Residue replacements in a nanobody directed at a gammaproteobacterial CSD domain-containing protein

A phenylalanine on a β-strand, with other aromatic rings beside it and charged loops nearby, marked the site studied on the target, a CSD domain-containing protein from Gammaproteobacteria. All structures and outcomes were obtained by computation, and none was measured experimentally.

Target sequence: MSKETGYINAFNDFKGFGFIRREKGKDVYFSIDDFETEVEFEAVSVGLQVAFLVKKEAKGPKAFCIEFS

Starting nanobody sequence: EVQLVESGGGLVQPGGSLRLSCAASGFTFSGYSMSWVRQAPGKGLEWIGRIGKRGSTRYNPSLESLVTISRDNSKNTLYLQMNSLRAEDTATYYCARIDDYSYDFGIDGLGYWGQGTTVTVSS

The predicted pose of the binder on its target:
């Protein structure tokens, strides 16, 4: 399974989650806990490019194995 | 049903320390990020910080040196350690569960909230 790419469209640093915008499909939910390696909040900002895998969950698509790209 | 019950509040002198607890039930505690929020009398809500499912923390920069959030998943309990307390830290302190998948990023958009525990810092 190959990773998709997109950019962080929204991020809330006190809640620790946000959404990734991709070329096709719905925005994908992510938590800062879903990066492949632990990241500091200061490293996460709107506009940054990311690569990630997507799984469908009851509430919608969720990213995992996220890395900066 | 989801329940969050804060405890440990009370009267403390300036410079003192206090640890608040939040007992969680009705959900898989280890599967959720959790947050502490406070409200001083007559003021709006102020977030204190959050702790992730894997233990990572993020704090309000203005409070970072005064507070520590921890969790004990075996006891379904969230903690807030506060040190060097000042009169302006007088507030009702709430724990809250962070609900996923919501574009409502406002502090009042946190999912479930406890009833709060009151901390009064006074000499």
């Amino acid at each position: 399974m190959s990773k998709e790419t997109g950019y962080i469209n929204a991020f809330n640093d006190f809640k620790g989650f946000g959404f990734i915008r991709r070329e096709k499909g719905k925005d994908v939910y992510f938590s800062i806990d879903d990066f492949e390696t632990e990241v500091e909040f200061e490293a996460v900002s709107v506009g940054l490019q990311v690569a990630f895998l997507v799984k469908k969950e009851a509430k919608g698509p969720k990213a995992f194995c996220i890395e900066f790209s | 049903e989801v329940q969050l019950v804060e405890s440990g509040g009370g009267l403390v002198q300036p410079g003192g320390s206090l640890r608040l607890s939040c007992a969680a039930s009705g959900f898989t505690f280890s599967g959720y990020s959790m947050s502490w929020v406070r409200q001083a009398p007559g003021k709006g809500l102020e977030w204190i910080g959050r702790i992730g499912k894997r233990g990572s923390t993020r704090y309000n920069p203005s409070l970072e040196s005064l507070v520590t959030i921890s969790r004990d998943n075996s006891k379904n309990t969230l903690y807030l350690q506060m040190n060097s307390l000042r009169a302006e830290d007088t507030a009702t302190y709430y724990c809250a569960r962070i609900d996923d998948y919501s574009y409502d990023f406002g502090i009042d958009g946190l999912g479930y909230w406890g009833q709060g525990t009151t901390v009064t810092v006074s000499s």

Residues were numbered sequentially along each chain, without an antibody numbering scheme. Every replacement was made in the binder, and each trial was built on and compared with the best design so far, called the parent.

In trial 1, changing serine 56 to arginine and arginine 58 to lysine in CDR2 was flagged as a predicted affinity gain. The starting design had no reliable placement on the target. Now Arg56 formed salt bridges with target Asp33 and Glu38 and a hydrogen bond to the Val39 backbone, while Lys58 paired with target Asp13 and Glu42 and lay against Phe41. Positive side chains plausibly suited this acidic patch. Both replacements were kept.

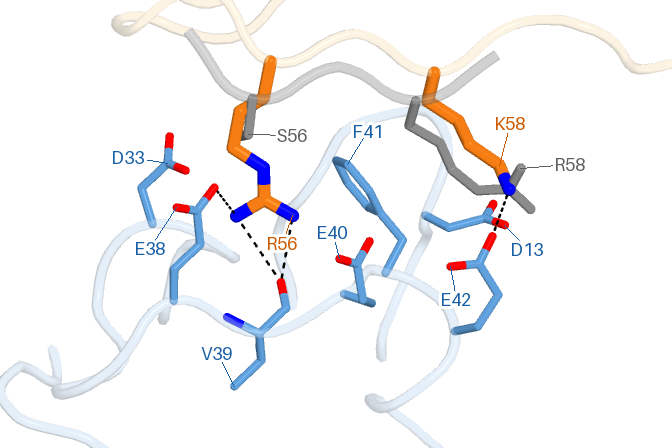
Serine 56 to arginine and arginine 58 to lysine, with old side chains gray, new ones orange, and target residues including Asp13, Asp33, Glu38 and Glu42 blue. Throughout, dashed lines are the polar contacts of just the one model drawn; the description keeps to bonds found in a majority of the models.

With lysine 53 to arginine and arginine 56 to glycine in trial 2, predicted binding weakened. The variant could not be placed reliably. Position 53 remained positive, as it had been near target Lys62, and glycine could not supply the salt bridges to target Asp33 and Glu38.

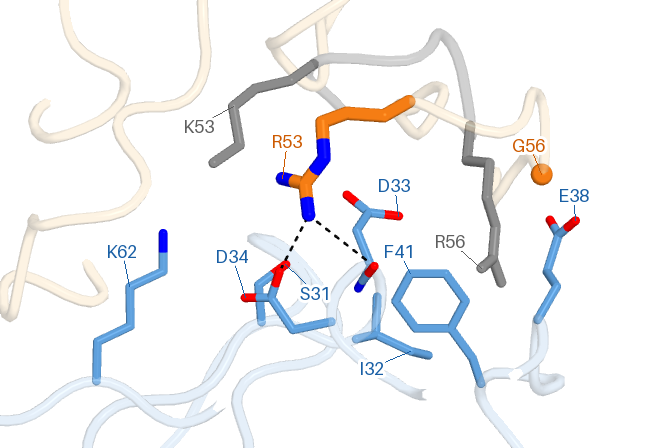
Arginine 56 to glycine and lysine 53 to arginine, with target Asp33, Glu38 and Lys62.

The trial 3 variant, arginine 56 to glutamine with phenylalanine 105 to tyrosine, seemed to have lower computed affinity than the parent. Its binding mode was uncertain. Glutamine lacked the charge that had matched the acidic patch, and tyrosine added a hydroxyl to a CDR3 ring that had rested against target Ala10, Phe11, Asn12 and Phe17. Either could have been responsible.

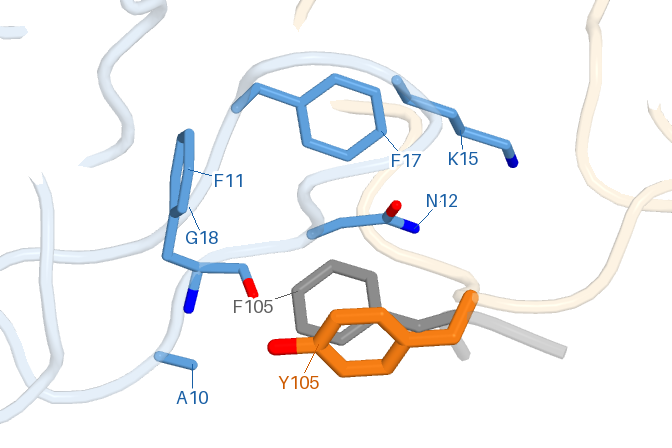
Phenylalanine 105 to tyrosine, with target Ala10, Phe11, Asn12 and Phe17.

With tyrosine 101 to leucine, serine 102 to glycine and phenylalanine 105 to tyrosine in trial 4, modelled binding came out far weaker than for the parent. No dependable complex emerged. Tyr101 in CDR3 had lain against target Tyr29, Lys59 and Gly60 and hydrogen-bonded to Glu57, a bond leucine could not make. Ser102 had only grazed target Phe17 and Phe19, although glycine may have loosened the loop.

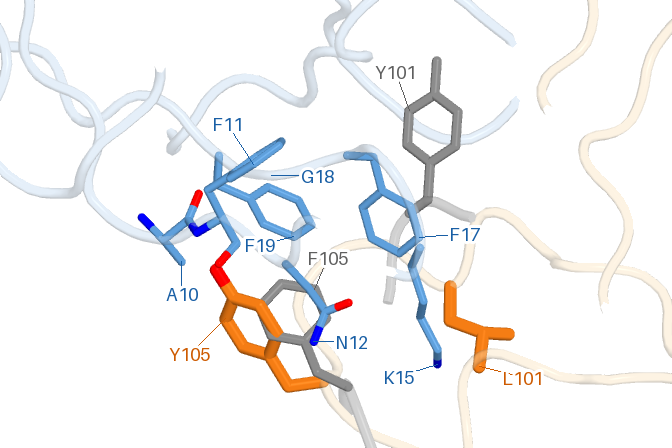
Phenylalanine 105 to tyrosine and tyrosine 101 to leucine, overlaid on the parent's pose, with target Phe11, Phe17 and Phe19.

Trial 5 evaluated tyrosine 101 to valine and leucine 110 to isoleucine, and this binder was predicted to bind far more weakly. Its position was unresolved. Leu110 had only brushed target Lys15, so losing the ring and hydroxyl of Tyr101 seemed the likelier cause.

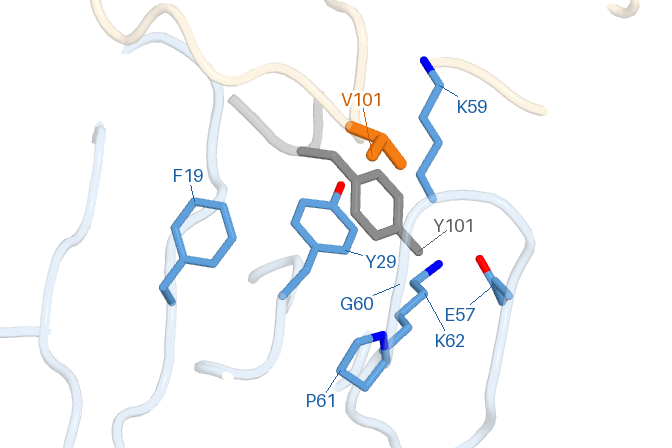
Tyrosine 101 to valine, with target Tyr29, Glu57 and Lys59.

In trial 6, serine 102 to aspartate with phenylalanine 105 to leucine registered as a computed gain in affinity. Leu105 retained contact with target Ala10, Phe11 and Phe17 and made a backbone hydrogen bond to Asn12, whereas Asp102 remained peripheral. Elsewhere, binder Arg56 reached target Phe41, framework Asn60 reached target Phe14, and binder Lys53 no longer sat near the like charge of target Lys62. Binder Asp100 lost its packing against target Phe17, and binder Tyr103 its hydrogen bond to target Asp27. The smaller leucine may have let the interface settle, but neither replacement was tested alone. Both were kept.

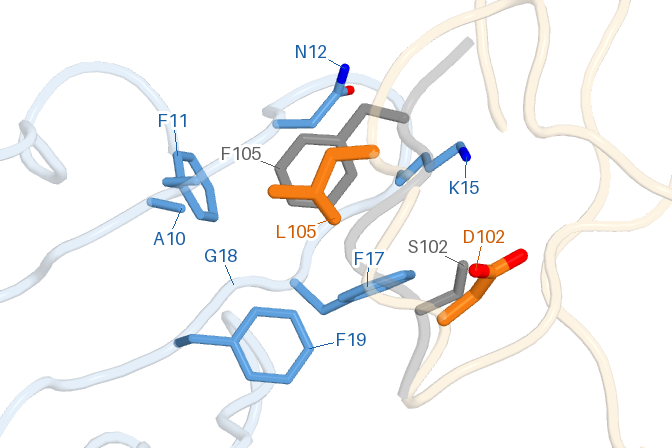
Phenylalanine 105 to leucine and serine 102 to aspartate, with target Ala10, Phe11, Asn12, Phe17 and Phe19.

With tyrosine 59 to phenylalanine and tyrosine 101 to glycine in trial 7, predicted binding weakened sharply. The complex was poorly defined. Binder Tyr59 in CDR2 had scarcely met target Phe14, which pointed instead to the loss of the Tyr101 contacts with target Tyr29 and the Lys59 loop.

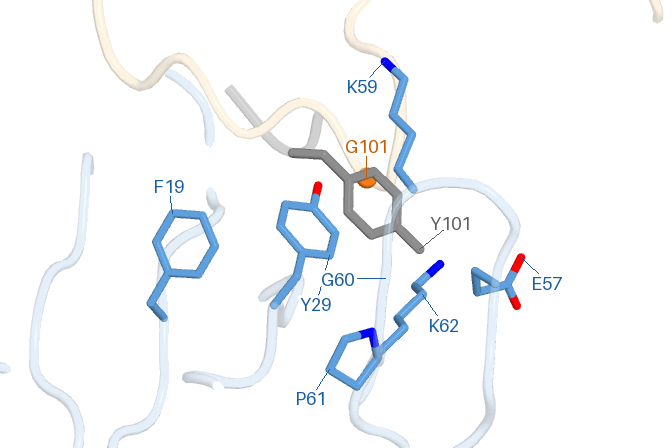
Tyrosine 101 to glycine, with target Tyr29, Glu57, Lys59 and Gly60.

The trial 8 variant, aspartate 102 to serine with leucine 105 to tyrosine, appeared to have far lower modelled affinity than the parent. It differed from the trial 1 design only by a hydroxyl at position 105, yet had no reliable placement. This suggested that the largely nonpolar surface of target Ala10, Phe11 and Phe17 tolerated the added bulk or polarity poorly.

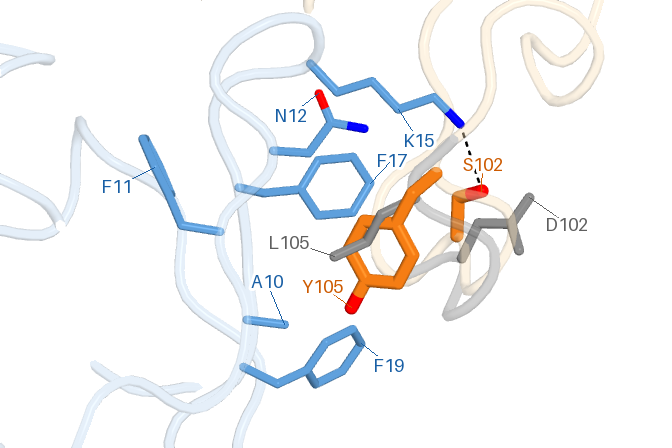
Leucine 105 to tyrosine and aspartate 102 to serine, with target Ala10, Phe11, Phe17 and Phe19.

With tyrosine 101 to glycine and tyrosine 103 to arginine in trial 9, computed binding came out far weaker than for the parent. No convincing arrangement was found. CDR3 had given up the rings that lay against target Tyr29 and Phe19, apparently without compensation.

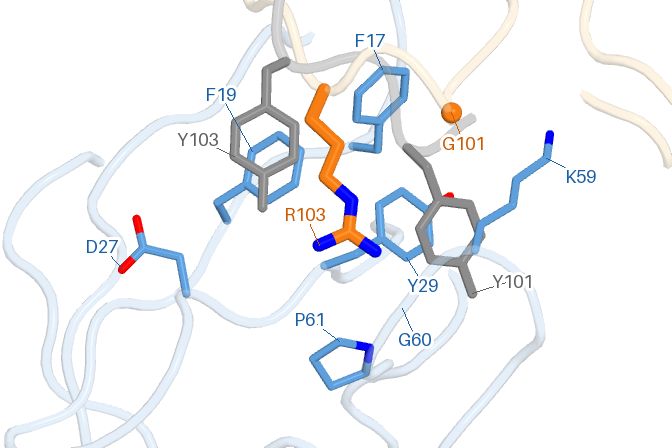
Tyrosine 103 to arginine and tyrosine 101 to glycine, overlaid on the parent's pose, with target Phe19, Tyr29 and Lys59.

Trial 10 evaluated arginine 54 to valine and aspartate 104 to threonine, and this binder was expected to bind far more weakly. It could not be positioned with confidence. Valine removed a CDR2 salt bridge to target Asp33. Asp104 had bonded to target Lys15 through its backbone, which a β-branched threonine might have distorted.

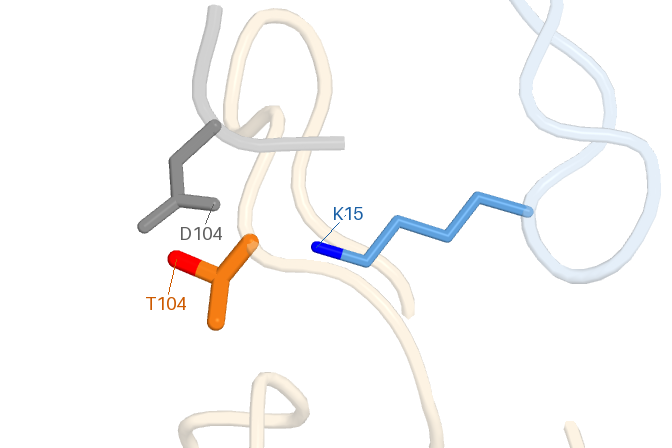
Aspartate 104 to threonine, with target Lys15.

In trial 11, arginine 56 to alanine with tyrosine 101 to phenylalanine was flagged as a large predicted affinity loss. The binding mode became uncertain. Alanine could not reproduce the salt bridges to target Asp33 and Glu38, and phenylalanine kept the ring but lacked a hydroxyl to offer target Glu57.

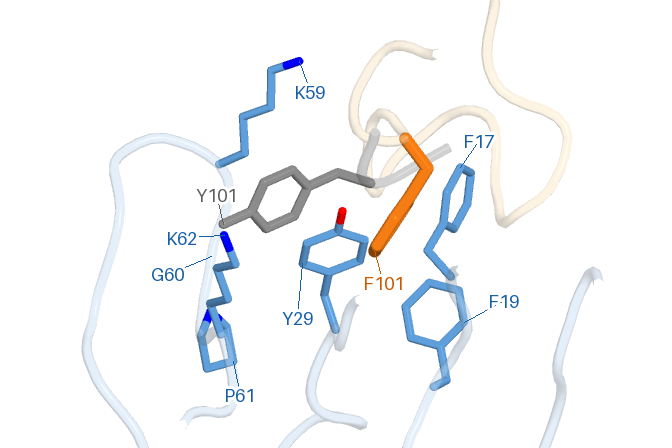
Tyrosine 101 to phenylalanine, with target Tyr29, Lys59 and Gly60.

With aspartate 100 to glutamate, tyrosine 101 to glycine and tyrosine 103 to arginine in trial 12, predicted binding improved. Asp100 had contacted only target Tyr29. Glu100, one methylene longer, lay against target Phe17 and Tyr29, hydrogen-bonded to Ser31, formed a salt bridge with Lys62 and bonded through its backbone to Lys59. Gly101 made only light contact, and Arg103 took over the packing against target Phe19. Binder Asp102 also gained a salt bridge to target Lys59, and Leu105 reached target Phe19. Since this variant differed from that of trial 9 only at position 100, glutamate accounted for the reversal, perhaps by anchoring the loop in place of Tyr101. All three replacements were kept.

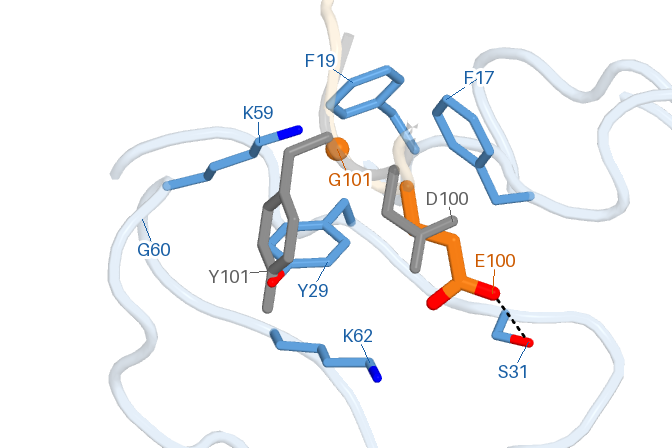
Tyrosine 101 to glycine and aspartate 100 to glutamate, with target Phe17, Tyr29, Ser31, Lys59 and Lys62.

The trial 13 variant, carrying glycine 101 to arginine, arginine 103 to glutamate and glycine 106 to asparagine, seemed to have far lower computed affinity. Its placement was unreliable. Arg101 may have been repelled by target Lys59 and Lys62, and Glu103 may have covered target Phe19 less well. Asparagine could also have strained the backbone where Gly106 had bonded to target Lys15.

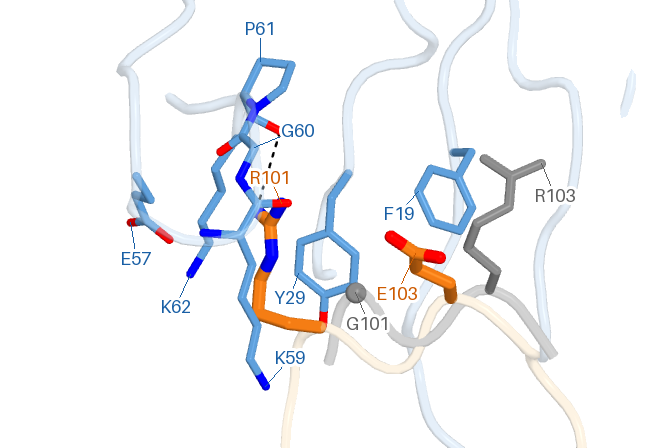
Glycine 101 to arginine and arginine 103 to glutamate, with target Phe19, Tyr29, Lys59 and Lys62.

With arginine 103 to valine and glycine 106 to glutamine in trial 14, modelled binding came out far weaker than for the parent. The short valine only skimmed target Phe19. Gln106 preserved the backbone bond to target Lys15, but neighbouring Leu105 lost its packing against target Ala10. Looser nonpolar contact probably contributed.

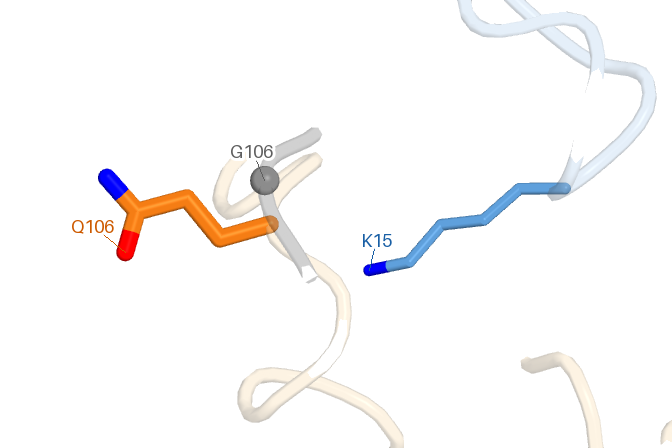
Glycine 106 to glutamine, with target Lys15.

Trial 15 evaluated lysine 58 to tyrosine and glutamate 100 to tyrosine, and this binder was predicted to bind far more weakly. No trustworthy complex resulted. Neutral rings could not sustain the salt bridges from position 58 to target Asp13 and Glu42 or from position 100 to target Lys62, so both loops presumably lost an anchor.

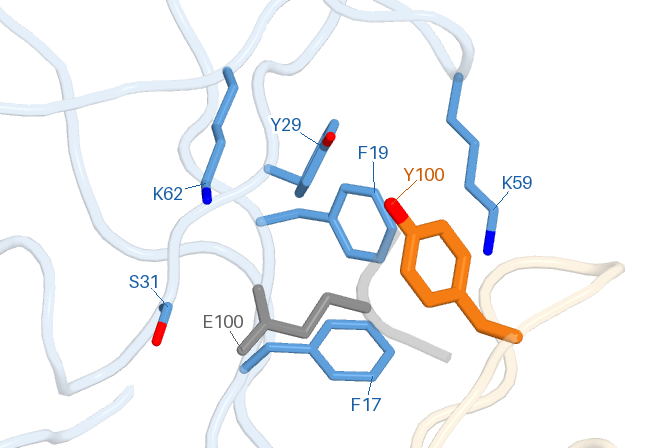
Glutamate 100 to tyrosine, overlaid on the parent's pose, with target Phe17, Tyr29, Ser31 and Lys62.

In trial 16, tyrosine 59 to alanine, aspartate 99 to asparagine and arginine 103 to glutamine together registered as a large computed loss of affinity. Binder Ala59 still grazed target Phe14, and Gln103 still rested on target Phe19. The clearest change was that neutral Asn99 lost the salt bridge to target Lys59, although this may not explain the whole decline.

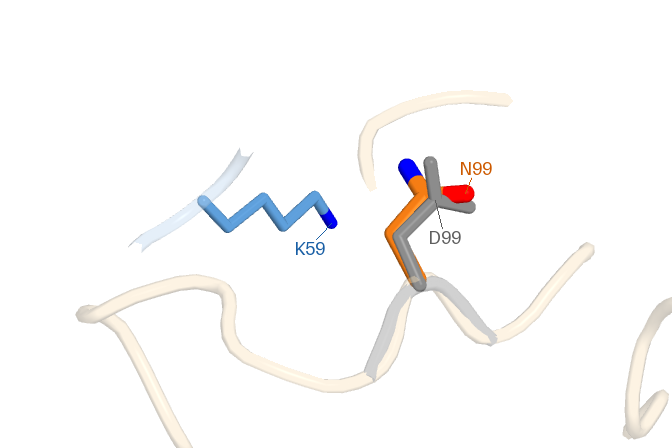
Aspartate 99 to asparagine, with target Lys59.

With glutamate 100 to arginine and glycine 101 to leucine in trial 17, predicted binding weakened greatly. The interface was no longer well defined. Reversing the charge probably turned attraction to target Lys62 into repulsion, and leucine may have crowded the loop near target Tyr29.

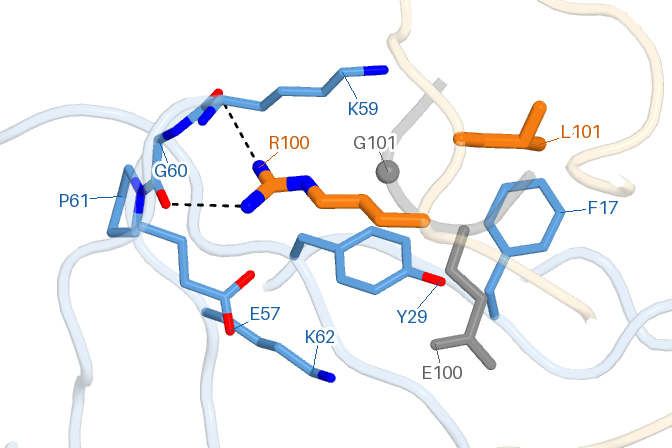
Glutamate 100 to arginine and glycine 101 to leucine, with target Phe17, Tyr29, Lys59 and Lys62.

The best design overall was that of trial 12, which differed from the start by Arg56, Lys58, Glu100, Gly101, Asp102, Arg103 and Leu105. Its predicted binding was far better than that of the starting nanobody, and its interface was modelled with moderate confidence.

Final nanobody sequence: EVQLVESGGGLVQPGGSLRLSCAASGFTFSGYSMSWVRQAPGKGLEWIGRIGKRGRTKYNPSLESLVTISRDNSKNTLYLQMNSLRAEDTATYYCARIDEGDRDLGIDGLGYWGQGTTVTVSS

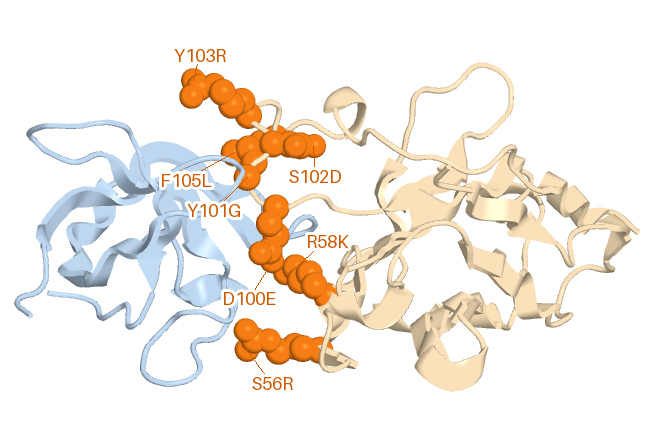
The whole final complex, with the target pale blue, the binder pale orange and side chains that differ from the start as orange spheres.

The predictions favored a binder that covered the target's aromatic residues and matched the charges around them. In CDR2, this meant arginine at 56 for target Asp33 and Glu38 and lysine at 58 for target Asp13 and Glu42, with the unvaried binder Trp47 and Arg50 engaging target Phe14 and Lys15. In CDR3, it meant acidic residues at 99, 100 and 102 for target Lys59 and Lys62, especially the longer glutamate at 100. Leucine at 105 and a long side chain at 103, arginine in the best design, covered the strand phenylalanines, while Asp104 and Gly106 offered backbone bonds to target Lys15. Mostly on the evidence of combined replacements, the predictions disfavored tyrosine at 105, removal or reversal of the paired charges, side chains at 106, and loss of Tyr101 except when glycine there was accompanied by Glu100.